# Designing an antibody Fv against a Xanthomonas MafI family immunity protein

Target sequence: MSEVNKTFAKVIANFCNFLEFSDAKVVDQDAAVQMMEQLAFELQELPDIERVLLCSDLVSESLNYEGEVADFVKNLPSSLGLNE

Starting Fv, heavy chain (HC) and light chain (LC): VH: QVQLVQSGAEVKKPGASVKVSCKASGYNFNILVISWVRQAPGQGIEWMGWIEAHHGKTNYAQKVQGRVTMTTDRSTSTAYMDLRSLRSDDTAVYYCARRSNLGGYLSLGPLGLPVWGQGTTVTVSS VL: DVVMTQSPLSLPVTLGQPASISCRSSQSLVDSRGINLLNWFQQRPGQSPRRLIYKASYRASGVPDRFSGSGSGTDFTLKISRVEAEDVGFYYCMQDLQFPWTFGGGTKVEIK

The predicted pose of the binder on its target:
């Protein structure tokens, strides 16, 4: 949609990638989960229209990645509880 | 650090109800998912259900469906488990524990039950 | 439901010696990413359970390095390399792959 919205999806994907794929010696996994839970909670408070657009932009953003990272980004809408 | 502090022990007669509280601190209560489990004397651990603190969405184990109500009070950061129509086989230590609110596609989640309350003994006897 | 089976039910050990507890699930606990969703909990006498291990092999914060988890698929092991007096109590495995989350029946560790 807008370039601002595509940028937000990229930012969200990049931060989630960091939390998900960092080695446990670099990022404590309990802390990573707590941060991801906070992110999911804030995004779930988006108005329905904006949440649907974000989910679409995240799926589109997944095309910029490969392998398991692409799969992870593609599934962020469901993993963060945004599809409801 | 999340901390969960539960209400004190209860002694009840069959047919009564019990309401156990679980006060959370050290974390944003609104993002917690509180699971309730119980452990009968000399027995293993049985899951009873969970509640999302913010939305109040619940999921109850089939064995207690219809007899249990889980609620929260966000102003006091407290979760409650109300078990009705008590029977002698409801005698147990009841625990609250937090779980992840994240979906199953994440390698991070779920991480089990990382934080537990101290337990509340409920005794149901005539 | 996923059935979790622990062995042994009772494990008397000598202080300073290793201990090993087995947990077997009725179906694979591997998720779509290849991660084993198996947890271990310790319950000391008179205390609530505490998480020792998550994702089969990761130690929780504050858990001594004498505790380790291993295994994959349906067969998992908790090891204590050198048992200490404070390790007495019950140990439970739990799967968190699918609801309802289910626990093993427990293993009592005691000093002989």
């Amino acid at each position: 949609m807008s370039e601002v919205n595509k940028t937000f999806a990229k930012v969200i994907a990049n931060f989630c990638n960091f939390l998900e794929f960092s080695d446990a010696k670099v990022v404590d996994q309990d802390a990573a989960v707590q941060m991801m839970e906070q992110l999911a909670f804030e995004l779930q408070e988006l108005p329905d229209i904006e949440r649907v657009l974000l989910c679409s932009d995240l799926v589109s953003e997944s095309l910029n990645y490969e392998g398991e990272v692409a799969d992870f980004v593609k599934n962020l809408p469901s993993s963060l509880g945004l599809n409801e | 650090q999340v901390q969960l502090v539960q209400s004190g022990a209860e002694v009840k007669k069959p047919g009564a109800s019990v309401k156990v509280s679980c006060k959370a601190s050290g974390y944003n209560f609104n993002i917690l998912v509180i699971s309730w489990v119980r452990q009968a004397p000399g027995q293993g651990i049985e899951w009873m259900g969970w509640i999302e603190a913010h939305h109040g969405k619940t999921n109850y184990a089939q064995k207690v469906q219809g007899r249990v109500t889980m609620t929260t009070d966000r102003s006091t950061s407290t979760a409650y488990m109300d078990l009705r129509s008590l029977r002698s086989d409801d005698t147990a230590v009841y625990y609250c524990a937090r779980r992840s609110n994240l979906g199953g596609y994440l390698s991070l989640g779920p991480l089990g039950l990382p934080v537990w309350g101290q337990g509340t003994t409920v005794t149901v006897s005539s | 439901d996923v059935v979790m089976t622990q062995s042994p039910l009772s494990l008397p050990v000598t202080l300073g010696q290793p201990a090993s507890i087995s947990c077997r699930s009725s179906q694979s606990l591997v998720d779509s990413r290849g991660i084993n969703l198996l947890n271990w909990f310790q319950q000391r006498p008179g205390q609530s359970p505490r998480r020792l291990i998550y994702k089969a092999s990761y130690r929780a914060s504050g858990v001594p390095d004498r505790f380790s988890g291993s295994g994959s698929g349906t067969d998992f092991t908790l090891k204590i390399s050198r048992v200490e007096a404070e390790d007495v109590g019950f140990y439970y495995c739990m799967q968190d792959l699918q609801f309802p989350w289910t626990f093993g029946g427990g293993t009592k560790v005691e000093i002989k």

The site is largely helical. The HC CDR-H3 loop lies across target L19, V33, M36 and F72 and reaches E20 and S79, while HC R98 and LC R51 form salt bridges with target E37 and D30. Numbering is sequential along each chain. Every structure, gain, loss and tie here is computed rather than measured.

## 1. HC I31->T/L108->N

Which way does this mutant shift predicted affinity? Neither way; it stays about level, and the starting design remains the baseline.

HC T31, in CDR-H1, loses isoleucine's contact with target Q38 and F41. HC N108 gives up leucine's hydrophobic contacts but hydrogen-bonds to target E20 through both side chain and backbone, which may compensate.

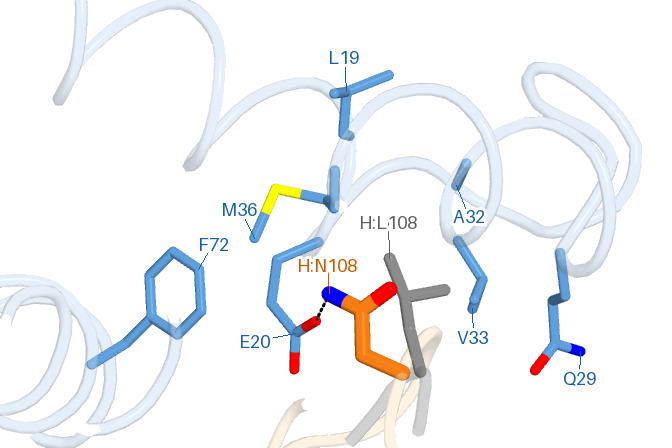
HC L108->N near target L19, E20, V33 and M36, with the old side chain gray, the new one orange and target residues blue. Dashes in these pictures mark polar contacts in a single prediction; the text follows the consensus of the predictions, so the two can differ.

## 2. HC L106->F/L108->F

Is this pair expected to enhance affinity, reduce it or leave it alone? Enhance it, and the mutant becomes the baseline.

HC L106 meets target F72 and S79, and phenylalanine extends that reach to M36, L76 and L80. HC F108 has a smaller footprint than leucine here, resting against target Q29 and V33. Better filling around HC 106 is a plausible cause, though the mutations are not separated.

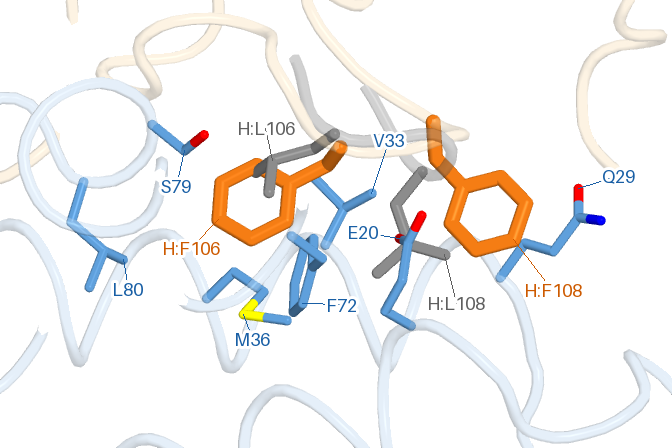
HC L106->F/L108->F among target Q29, V33, M36, F72, S79 and L80.

## 3. HC R99->N/G103->P

If the baseline acquires these mutations, where does modelled binding move? Upward, and both are kept.

HC R99 has no steady contact, and asparagine only grazes target E37. HC P103 nestles against target L80 and G81. Proline cannot donate glycine's backbone hydrogen bond, but HC G104 now bonds to the target S79 backbone instead. The ring may also usefully stiffen the loop.

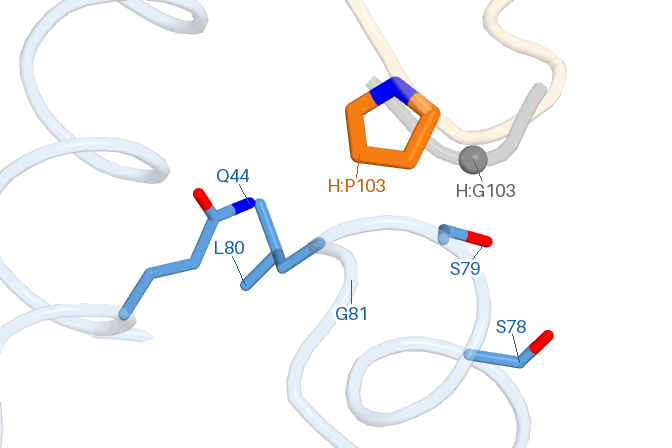
HC G103->P beside target S79, L80 and G81.

## 4. HC Y105->P/LC W101->Y

Is there any predicted binding penalty here? None; it is a bonus, and both mutations carry forward.

HC 105 only brushes target S79 before and after, and LC 101, in CDR-L3, makes no steady contact either way. HC P103 gains contact with target S79. The contacts explain little, so the benefit may lie in loop shape.

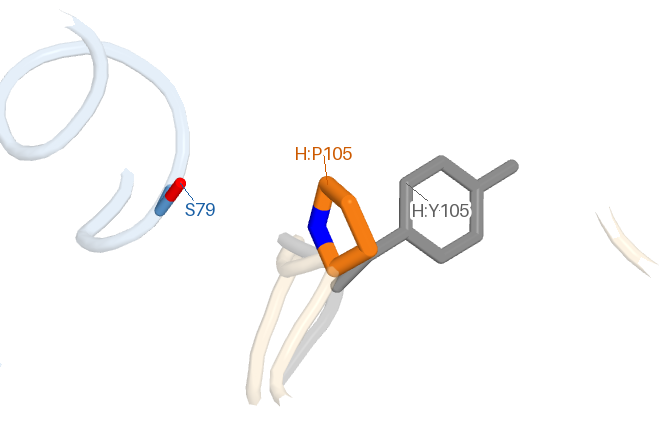
HC Y105->P next to target S79.

## 5. HC F108->I/G109->R

In which direction does this pair push predicted affinity? Sharply downward, so the baseline stays.

HC F108 by now sits among target L19, E20, Q29, A32, V33 and M36, while HC G109 skims V33. The mutant cannot be placed reliably, so its contacts are unknown. Isoleucine may fit poorly, or arginine may crowd a spot suited to glycine.

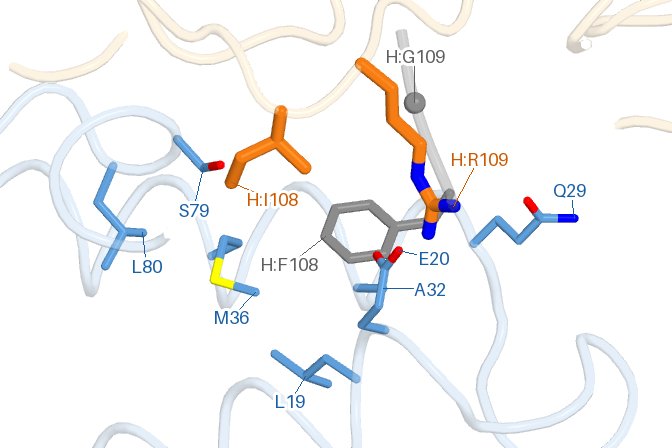
HC F108->I/G109->R laid onto the earlier design's pose, near target L19, E20, A32 and M36.

## 6. HC P103->H/F108->Y

How would you categorise this mutant's computed effect on affinity? Strongly affinity-reducing; it is discarded.

HC Y108 keeps most of phenylalanine's contacts and adds a hydrogen bond to the target L19 backbone. HC H103, however, loses proline's hold on target S79, L80 and G81, and the HC G104 backbone bond disappears. That points toward the loss of proline, without isolating it.

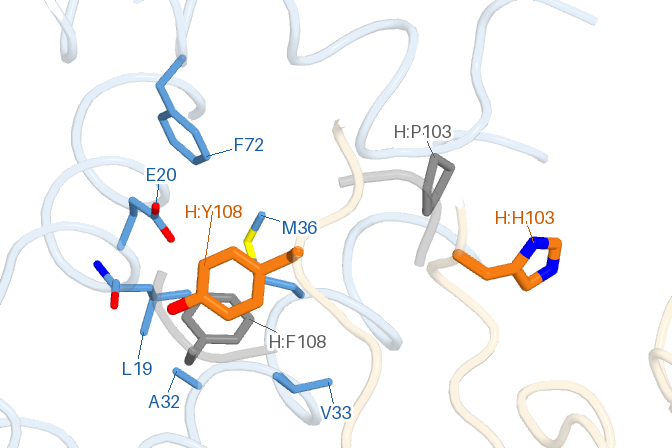
HC P103->H/F108->Y with target L19, E20, V33 and M36, the old binder laid onto the new pose.

## 7. HC L111->T

Suppose the baseline takes this single mutation: where does binding go? Downward, in the prediction, so leucine stays.

HC L111 leans against target Q29, D30 and V33, whereas threonine makes no steady contact. The shorter, more polar side chain probably cannot cover this surface.

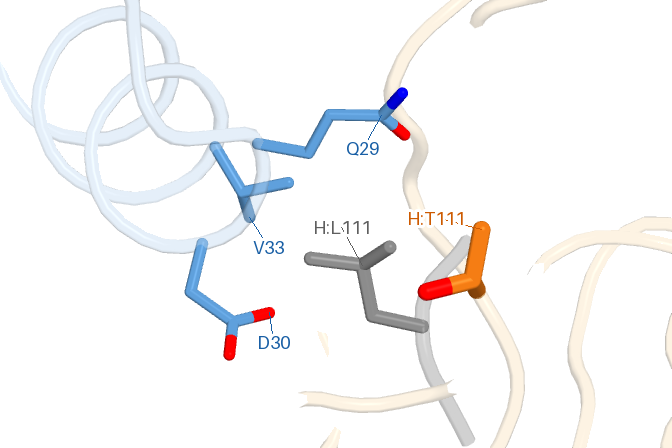
HC L111->T beside target Q29, D30 and V33.

## 8. HC S100->R/G104->A

Does this pair carry a modelled binding penalty? Yes, a large one, and it is dropped.

HC S100 lightly touches target V33 and E37; arginine reaches D30 and forms a salt bridge. Meanwhile HC A104 loses glycine's backbone bond to target S79, and HC P103 slips off S79 and L80. The added methyl may disturb the turn, although arginine could also displace the loop.

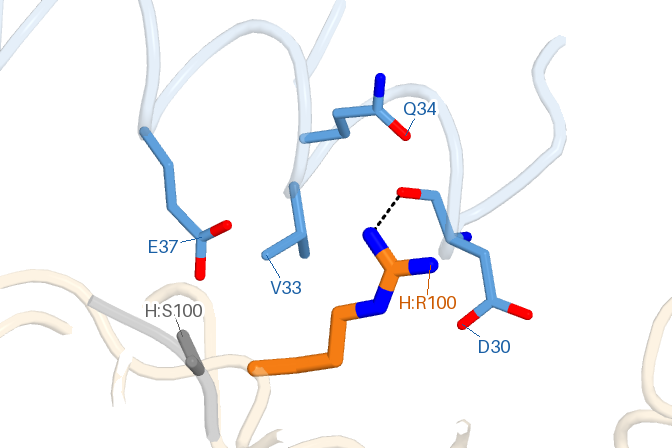
HC S100->R near target D30, V33 and E37.

## 9. HC F108->R/LC D31->T

What direction do you expect for affinity? Steeply downward, by prediction; the baseline holds.

HC R108 hydrogen-bonds to the backbone of target L19, E20 and S22 but abandons A32, V33 and M36. LC 31, in CDR-L1, has no steady contact in either form. The new polar bonds apparently fail to repay the lost ring contacts and the lost HC G104 bond to target S79.

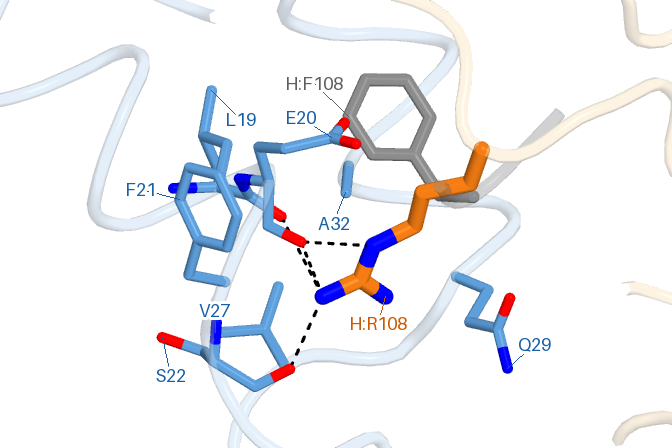
HC F108->R beside target L19, E20 and S22.

## 10. HC N30->V/S107->Y

Is this mutant predicted to be affinity-enhancing, affinity-reducing or neutral? Affinity-reducing, by a wide margin, and it is set aside.

HC V30 touches target F41 just as asparagine does. HC S107 grips target E20 through side-chain and backbone hydrogen bonds, all lost with tyrosine, which merely grazes S79. A small hydroxyl side chain seems to suit this spot.

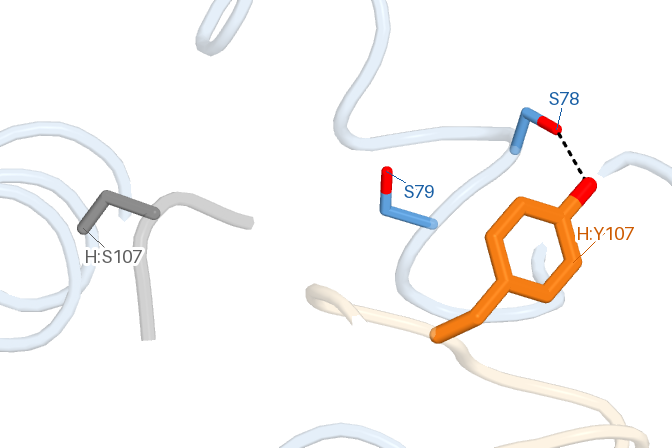
HC S107->Y near target S78 and S79, the old binder laid onto the new pose.

## 11. HC R98->H/P105->V

With these mutations added, which way would modelled binding move? Downward, so neither is kept.

Histidine, shorter and mostly uncharged, loses the salt bridge from HC R98 to target E37. HC V105 loses proline's faint contact with target S79, and HC P103 also leaves that residue. Lost charge pairing and a looser loop could both contribute.

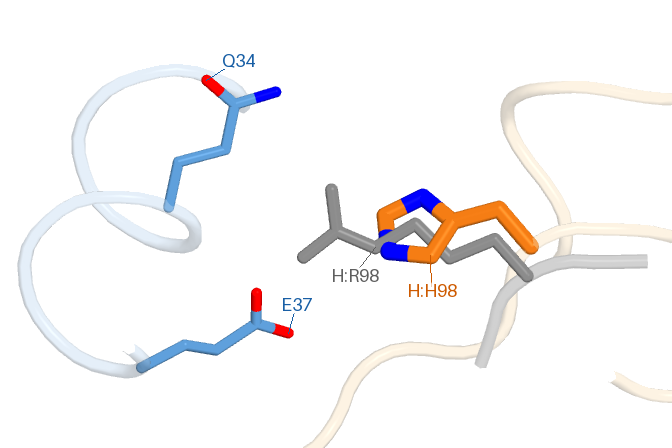
HC R98->H near target Q34 and E37.

## 12. HC P103->E/F108->L

Any expected cost to binding? Yes, a heavy one; the baseline is unchanged.

HC L108 retains target E20, A32 and V33 but misses L19, Q29 and M36. HC E103 makes none of proline's contacts, and the HC G104 bond to target S79 goes. Since leucine already serves at HC 108 in the starting design, glutamate is the likelier culprit.

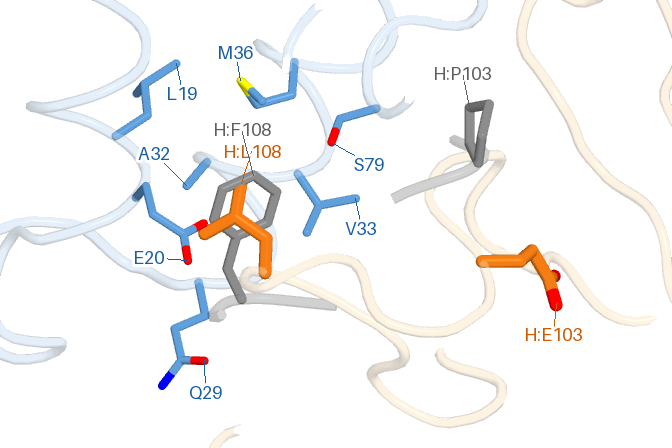
HC P103->E/F108->L with target E20, A32, V33 and S79.

## 13. HC P103->Q/F106->Y

Which way is affinity predicted to shift? Far downward, and the mutant is dropped.

HC Q103 fails to hold target S79, L80 and G81, and the HC G104 bond is again lost. HC Y106 leaves target M36, F72 and L80, only brushing S78 and S79. Its hydroxyl may be unwelcome in that nonpolar patch, but proline is lost at the same time.

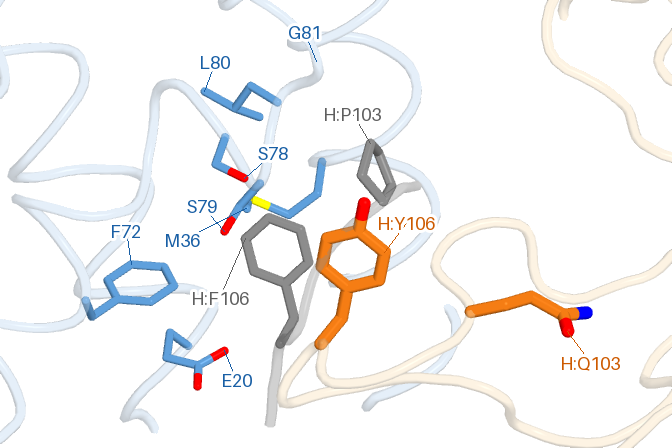
HC P103->Q/F106->Y around target M36, F72, S79 and L80.

## 14. HC F106->E/L111->V

Which category fits this pair's predicted effect on affinity? Strongly affinity-reducing; neither mutation carries forward.

No trustworthy binding geometry emerges, so the new contacts are unknown. Glutamate would put charge where HC F106 meets target M36, F72 and L80, and valine may fall short of the Q29, D30 and V33 surface that HC L111 covers.

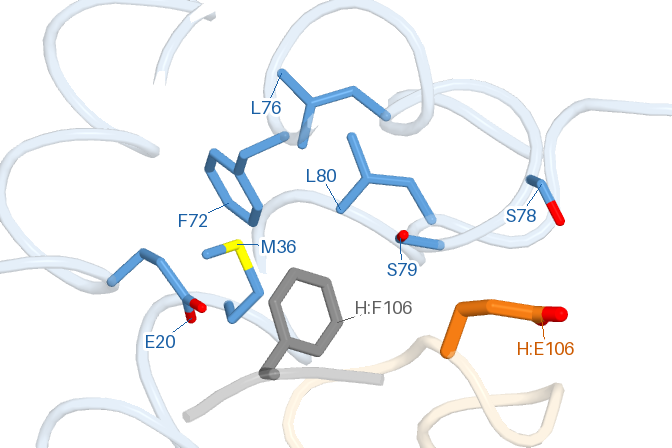
HC F106->E laid onto the earlier design's pose, near target M36, F72 and L80.

## 15. LC Y54->R

If the baseline gains this framework mutation, where does computed binding go? Upward, and the mutant becomes the baseline.

LC Y54 rests against target Q29. Arginine hydrogen-bonds to that residue's backbone and forms a salt bridge with target D30, joining LC R51. Its length and positive charge likely suit this acidic spot.

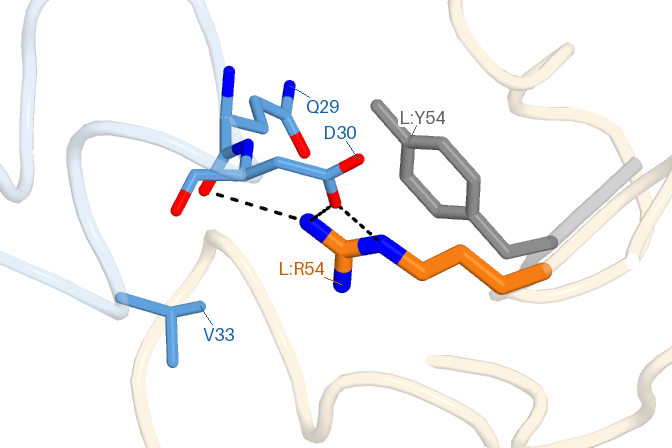
LC Y54->R with target Q29, D30 and V33.

## The resulting design

The best design carries HC R99->N/G103->P/Y105->P/L106->F/L108->F and LC Y54->R/W101->Y. Its predicted binding is far better than the start's, with a confidently modelled interface.

Final sequence: VH: QVQLVQSGAEVKKPGASVKVSCKASGYNFNILVISWVRQAPGQGIEWMGWIEAHHGKTNYAQKVQGRVTMTTDRSTSTAYMDLRSLRSDDTAVYYCARNSNLPGPFSFGPLGLPVWGQGTTVTVSS VL: DVVMTQSPLSLPVTLGQPASISCRSSQSLVDSRGINLLNWFQQRPGQSPRRLIRKASYRASGVPDRFSGSGSGTDFTLKISRVEAEDVGFYYCMQDLQFPYTFGGGTKVEIK

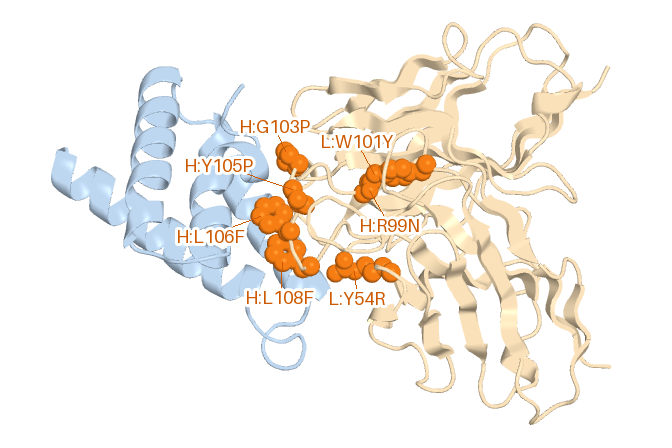
The final complex, with the target pale blue, the binder pale orange and side chains that differ from the start as orange spheres.

## What this target wants

The predictions favor hydrophobic contacts flanked by charge pairs. Phenylalanine suits HC 106, against target M36 and F72, and HC 108, against target L19, A32, V33 and M36, although asparagine at HC 108 is tolerated in an early pair. Leucine at HC 111 covers target V33. Arginines at HC 98, LC 51 and LC 54 pair with target E37 and D30, and HC S107 anchors target E20. HC P103, G104 and P105 appear to shape the turn against target S79 to G81.

The predictions disfavor shortening HC 111 and, on evidence from paired mutations, replacing the turn residues, enlarging HC 107, removing the charge at HC 98 or adding charge at HC 106 or 108. A new hydrogen bond or salt bridge looks most useful when the rest of CDR-H3 stays seated.